A nanobody against an archaeal KEOPS complex subunit

The target was a KEOPS complex subunit from Candidatus Bathyarchaeota archaeon: MWSGGWRSLKKAEVEVKFVFSSRRKAETVYAALKPEVYAARSFKSKVQIRLEGRTLTMSFRAPTLSSLRASINSFCRWVSQLQEVLELAESGGR

The starting binder was a nanobody of 112 residues: EVQLVESGGGLVQAGGSLRLSCVASGIKSPPLLMAWYRQPPGNERDWVATIIKSNARDADSVKGRFTVSRDNAKNTLYLQMNSLEPEDTATYYCWDIENDIWGQGTLVTVSS

Co-folded model of the target and the binder:
Amino acid sequence: MWSGGWRSLKKAEVEVKFVFSSRRKAETVYAALKPEVYAARSFKSKVQIRLEGRTLTMSFRAPTLSSLRASINSFCRWVSQLQEVLELAESGGR
Amino acid sequence: EVQLVESGGGLVQAGGSLRLSCVASGIKSPPLLMAWYRQPPGNERDWVATIIKSNARDADSVKGRFTVSRDNAKNTLYLQMNSLEPEDTATYYCWDIENDIWGQGTLVTVSS
Repeated sequence: MWSGGWRSLKKAEVEVKFVFSSRRKAETVYAALKPEVYAARSFKSKVQIRLEGRTLTMSFRAPTLSSLRASINSFCRWVSQLQEVLELAESGGR
Repeated sequence: EVQLVESGGGLVQAGGSLRLSCVASGIKSPPLLMAWYRQPPGNERDWVATIIKSNARDADSVKGRFTVSRDNAKNTLYLQMNSLEPEDTATYYCWDIENDIWGQGTLVTVSS
């Protein structure tokens, strides 16, 4: 006998961590992402970033699973592009 | 060393257009990770747009009105600003994120 109502799904929340080969690389990615994180803030969805040494932690909150997935995919793609550019800059030398 | 020089600023009436340039010197190839920021009078610097290689992301406040592009042969980053509003009045800076170098800025004033 089950008669309980279906409760509204809670806001979904996920953390993603990226570990970089150097602190400088992590700091550069953080600097590039910070303004985009601020620009993406809304009542509906939030992205937060935190840097600890060589580890970048991104926290995602969204009202639905689909918007959460879209947010994660968008930012992770951007991080991958930043990583690629920084690898090219390192291999090109100074 | 690497230097960035912005130009193209000036006085323009609301609804008008301007094209800003950011010329990089002291480098062998154009920096791939660049951004535009602006500082309205009496306020902090606000992000306008970032470009990674050929892919750009821009702030909601300028979306559809501003376009970032680059000319690698000239080591130049551009900001095409259309449908300008008085709220776009600011000093515009380019930033080479890879090298952490800022330009000195170019002033844009939009009159109503």

Numbering runs sequentially along each chain rather than by an antibody scheme. The structures and the effect of every swap were computed, not measured.

The site was a largely helical surface, where the target's A31, A32, P35, W78, L82 and V85 offered a nonpolar patch alongside the polar E36, S74, Q81 and E84. From the binder's CDR2, T50, I52 and R57 gathered around target W78, while R57 and K53 formed salt bridges to target E36 and E84, respectively. CDR1 contributed L32 and L33, CDR3 added W95 and I97, and framework residues Y37 and W47 rested on target P35. Each step was compared with the parent sequence, meaning the best design up to that point.

Step 1. The R57I form of the binder was predicted to grip the target far less tightly. In CDR2, R57 had lain against target E36 and W78, with a salt bridge to E36 and a hydrogen bond to S74. Isoleucine could supply neither polar interaction, which probably explained why the variant had no reliable placement.

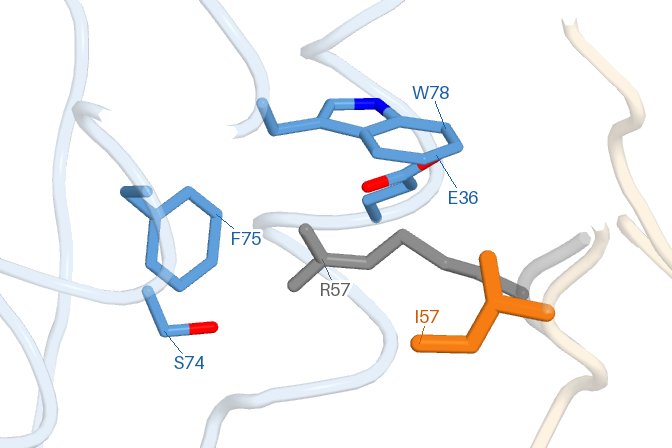
R57I overlaid on the parent pose, with the old side chain in gray, the new one in orange, and target E36, S74, F75 and W78 in blue. Dashes in these pictures mark polar contacts in a single prediction; the description keeps to bonds found in a majority of the models.

Step 2. What L33Y did, basically, was sharply reduce predicted binding. The CDR1 leucine had nestled against target A32 and L82, and with tyrosine no convincing complex emerged. The larger, stiffer ring may not have fitted that space.

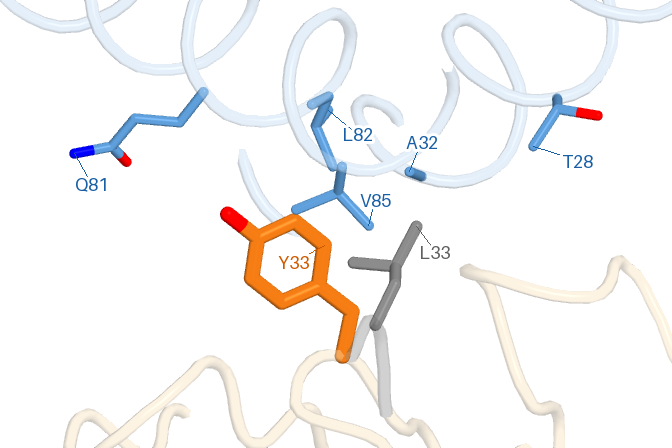
L33Y beside target T28, A32, Q81, L82 and V85.

Step 3. With L32R, the binder was expected to bind about as before. In CDR1, the leucine had touched target V85; arginine kept that contact, reached A89 and hydrogen-bonded to the V85 backbone. The added contacts brought no clear benefit, so the parent sequence kept its leucine.

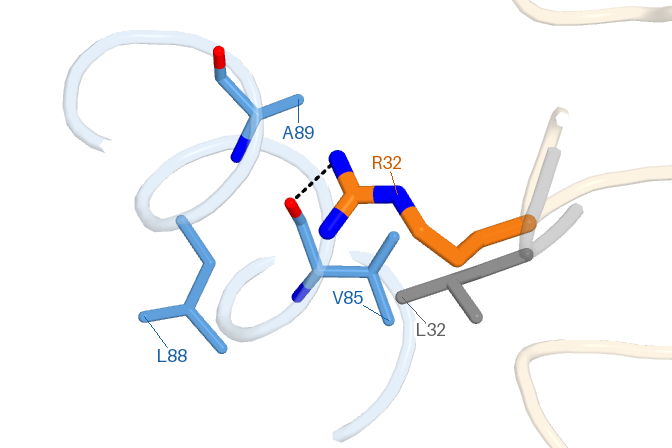
L32R with target V85, L88 and A89.

Step 4. The binder was modified through R57L, and its computed affinity fell steeply. Leucine might have suited the ring of target W78, but it could not replace arginine's bonds to E36 and S74, and the binding geometry became uncertain. Hydrophobic bulk alone seemed insufficient here.

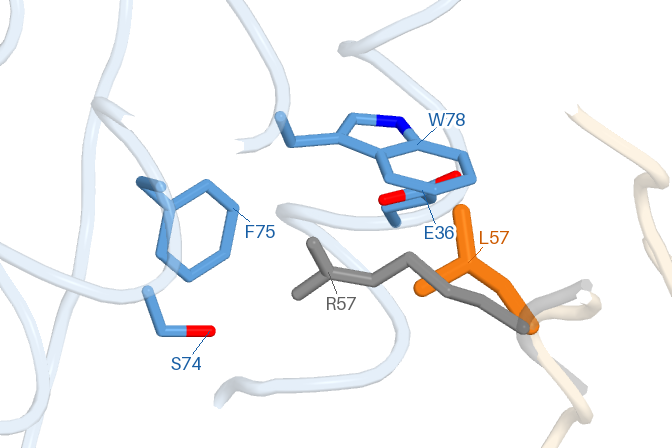
R57L superposed on the parent pose, near target E36, S74, F75 and W78.

Step 5. Once I97T was introduced, the binder was predicted to bind much as before. The CDR3 isoleucine had sat on target A32, whereas the smaller, more polar threonine only grazed A31 and P35. The binder shifted, losing the contacts of its L33 with target L82 and its I52 with target Q81, along with the salt bridge from K53 to target E84. The contacts did not explain why this cost so little, and the swap was not kept.

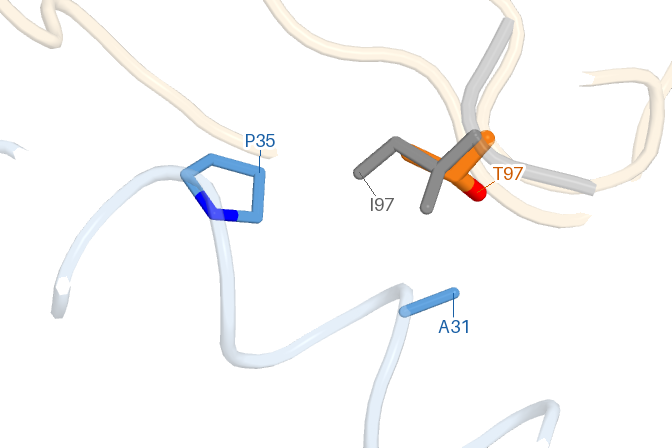
I97T near target A31 and P35, with the parent binder laid onto the new pose.

Step 6. The T50L form gripped the target much less tightly in the prediction. T50 of CDR2 had rested against target W78, and the leucine variant could not be placed with confidence. A longer side chain may have crowded the tryptophan.

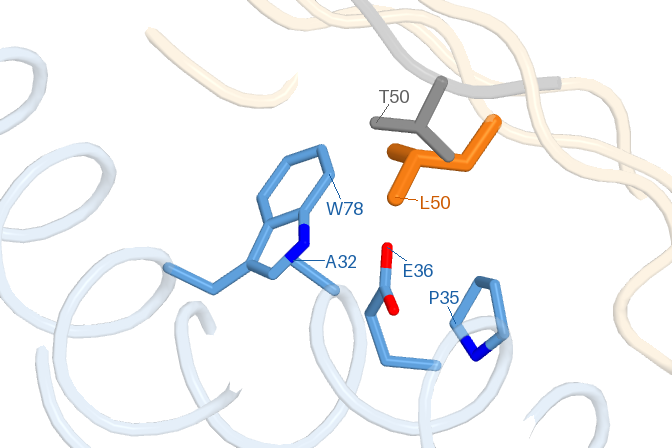
T50L among target A32, P35, E36 and W78.

Step 7. What T50I did was greatly reduce modelled binding. Isoleucine retained threonine's branching but added bulk and removed the hydroxyl, and no dependable arrangement replaced the old fit against target W78. Either size or polarity could have been responsible.

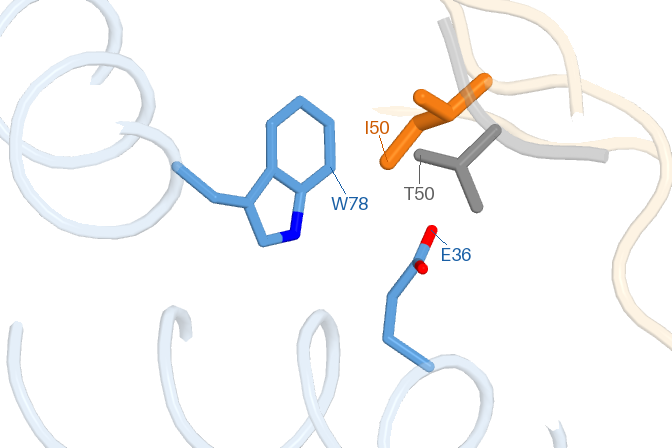
T50I next to target E36 and W78.

Step 8. With R57Y, the binder was expected to bind far less avidly. In principle tyrosine offered a ring for target W78 and a hydroxyl for S74, yet no credible binding mode appeared. Like the aliphatic replacements, it lacked the positive charge that had paired with target E36.

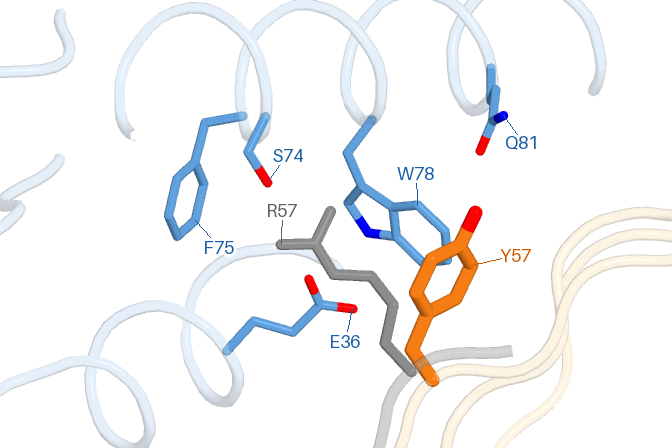
R57Y overlaid on the parent pose, with target E36, S74, F75, W78 and Q81.

Step 9. The binder was modified through N55Y, and its predicted affinity rose. The CDR2 asparagine had only brushed target W78 and Q81, while tyrosine lay against Q81 and V85, its broad ring plausibly covering the helix better. Nearby, binder I52 traded target Q81 for L86, and binder L32 and L33 lost touch with target V85 and L82, respectively. N55Y entered the parent sequence.

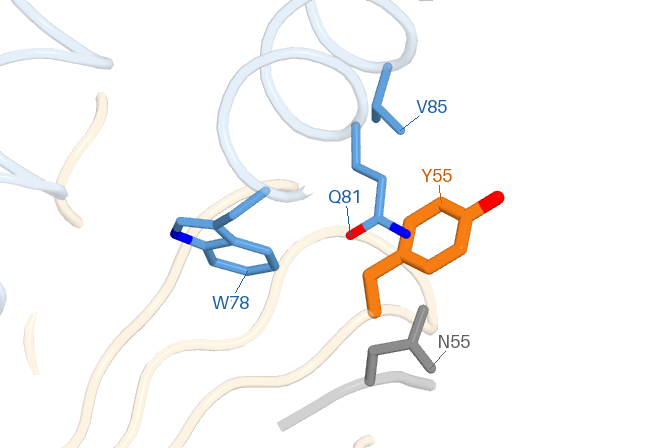
N55Y alongside target W78, Q81 and V85.

Step 10. Once E98L was added, the binder was computed to bind more loosely. The CDR3 glutamate had leaned on target L86; leucine instead made a hydrogen bond to target R24 through its backbone, which required no particular side chain. Binder L32, L33 and I52 regained target V85, L82 and Q81, respectively, and I52 left L86. These exchanges did not clearly explain the decline, and E98 stayed.

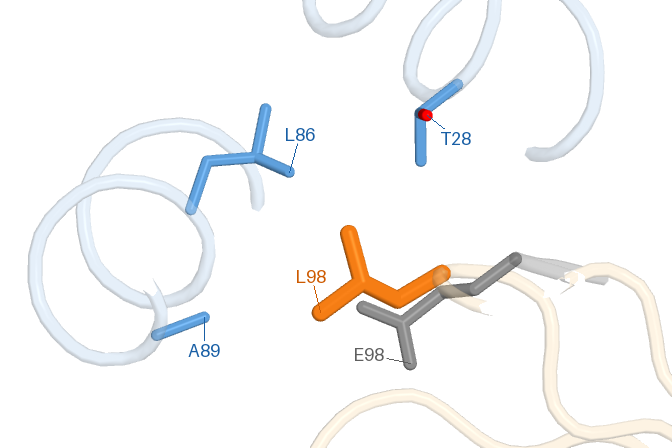
E98L with target T28, L86 and A89.

Step 11. The R57I form of the parent sequence, now carrying Y55, was predicted to grip far less tightly. Arginine's links to target E36 and S74 were again removed, and the binder's position was again unresolved. The tyrosine at 55 apparently could not compensate.

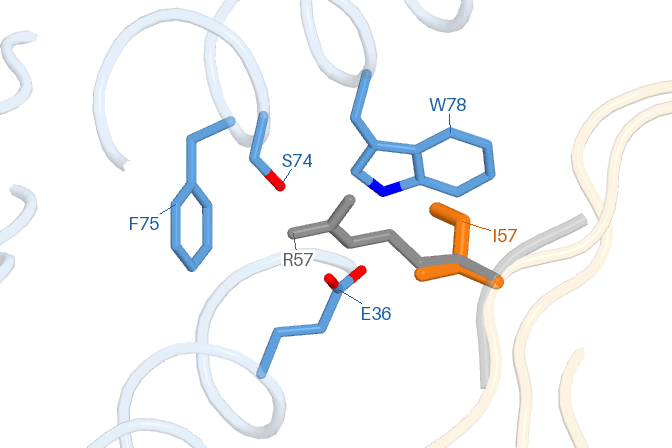
R57I laid onto the parent pose, beside target E36, S74, F75 and W78.

Step 12. What R57D did, basically, was cut predicted binding severely, leaving no trustworthy complex. Aspartate lacked the long side chain that had lain on target W78, and it would have brought a negative charge toward E36, probably turning attraction into repulsion.

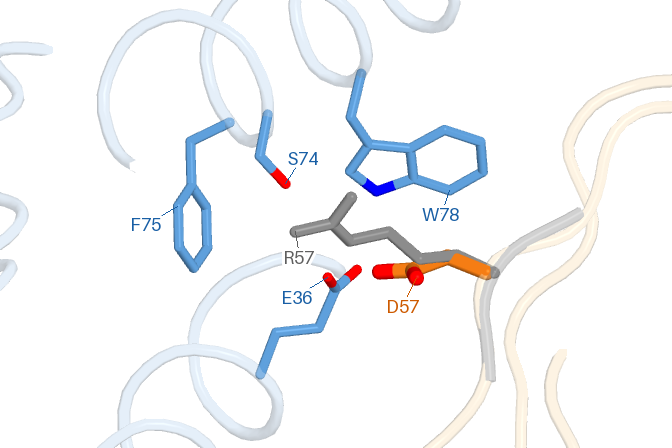
R57D superposed on the parent pose, with target E36, S74, F75 and W78.

Step 13. With K53I, the binder was expected to bind much less avidly. In this parent sequence the CDR2 lysine touched target V85 and no longer bridged to E84. Isoleucine looked a reasonable partner for valine, yet the variant found no well-defined position, so the contact offered little explanation. Perhaps the loop tolerated a branched, uncharged residue poorly.

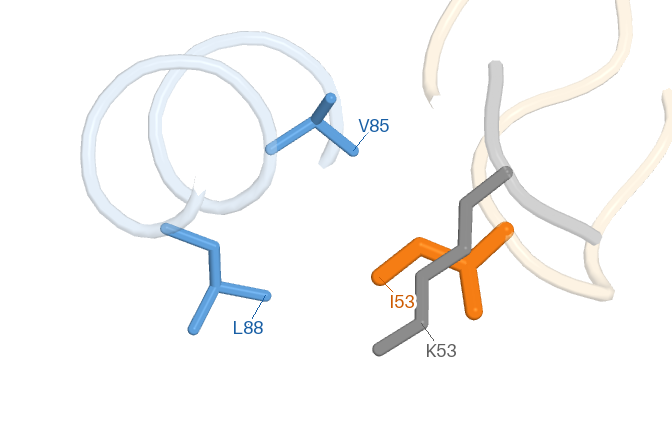
K53I near target V85 and L88.

Step 14. The binder was modified through I52A, and its computed affinity rose. The CDR2 isoleucine had contacted target W78, L82, V85 and L86, of which alanine kept only W78 and V85. However, binder L32 now met target V85 and A89, and binder L33 recovered target L82. Trimming CDR2 seemed to have let CDR1 settle against the helix, and I52A joined N55Y in the parent sequence.

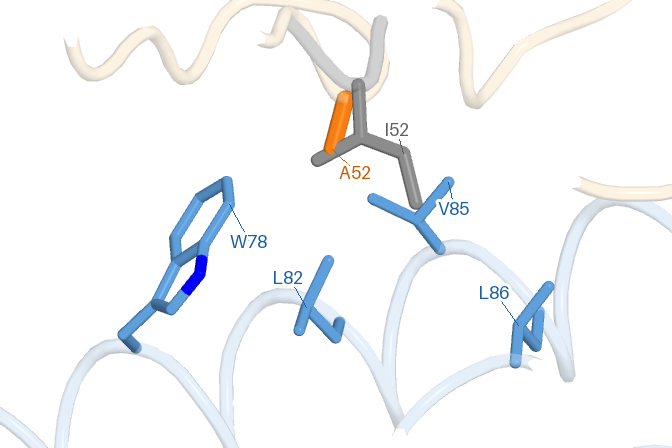
I52A among target W78, L82, V85 and L86.

Step 15. Once L33D was introduced, the binder was predicted to bind far more loosely. The leucine had made a nonpolar contact with target L82, and the aspartate variant had no reliable placement. Burying a charge there was probably costly; together with L33Y, this suggested a need for a medium-sized aliphatic residue.

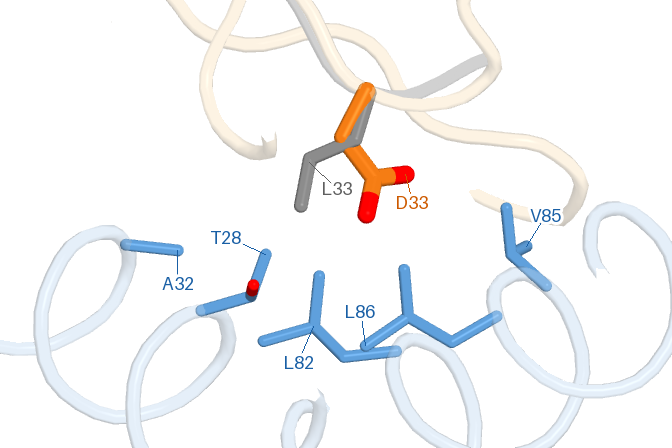
L33D overlaid on the parent pose, with target T28, A32, L82, V85 and L86.

Step 16. The I97L form of the binder was predicted to grip the target more tightly. Both isomers sat on target A32, while binder Y37, K53 and Y55 gave up packing against target P35, V85 and E84, respectively. The contacts did not account for the gain, though leucine's different branching may have fitted better over the alanine. I97L was carried forward.

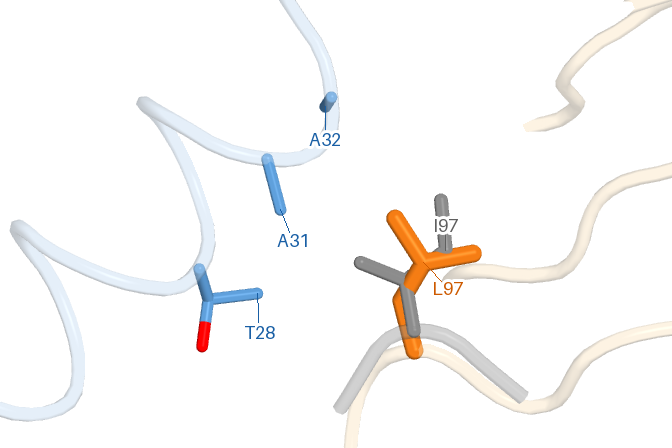
I97L beside target T28, A31 and A32.

Step 17. What T50Y did was drastically reduce modelled binding. A large ring replaced the compact threonine against target W78, and no convincing complex resulted. As with leucine and isoleucine at this position, crowding was a likely cause, and T50 stayed.

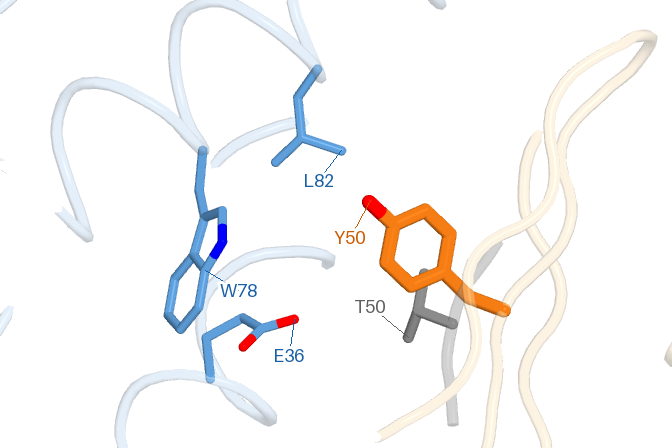
T50Y with target E36, W78 and L82.

The best design was I52A/N55Y/I97L, which had a confidently modelled interface and was predicted to bind far better than the start: EVQLVESGGGLVQAGGSLRLSCVASGIKSPPLLMAWYRQPPGNERDWVATIAKSYARDADSVKGRFTVSRDNAKNTLYLQMNSLEPEDTATYYCWDLENDIWGQGTLVTVSS

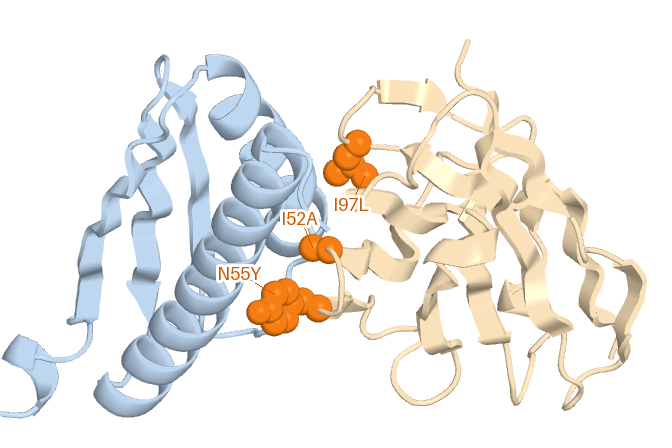
The whole final complex, with the target in pale blue, the binder in pale orange and the I52A/N55Y/I97L side chains as orange spheres.

Taken together, the predictions favored a binder whose CDR2 fitted closely around target W78. That meant arginine at 57 to pair with target E36 and hydrogen-bond to S74, despite the like charge of target R77 nearby, with a compact threonine at 50 and a small alanine at 52. Tyrosine at 55 covered target Q81 and V85 and, in the final complex, hydrogen-bonded to E84.

Around that core, the predictions favored leucine at binder 33 against target L82 and at 97 against target A32. Position 32 accepted leucine or arginine. Framework W47 lay on target P35 and E36, and binder S29 hydrogen-bonded to target R94, though neither position was varied. The changes to avoid in the binder were removing the arginine at 57, enlarging 50, and putting a bulky ring or an acid at 33. K53 and E98 were also better kept than exchanged for the aliphatic residues tried, so even on this rather nonpolar site the predictions favored side chains of suitable size and shape over simply adding hydrophobicity.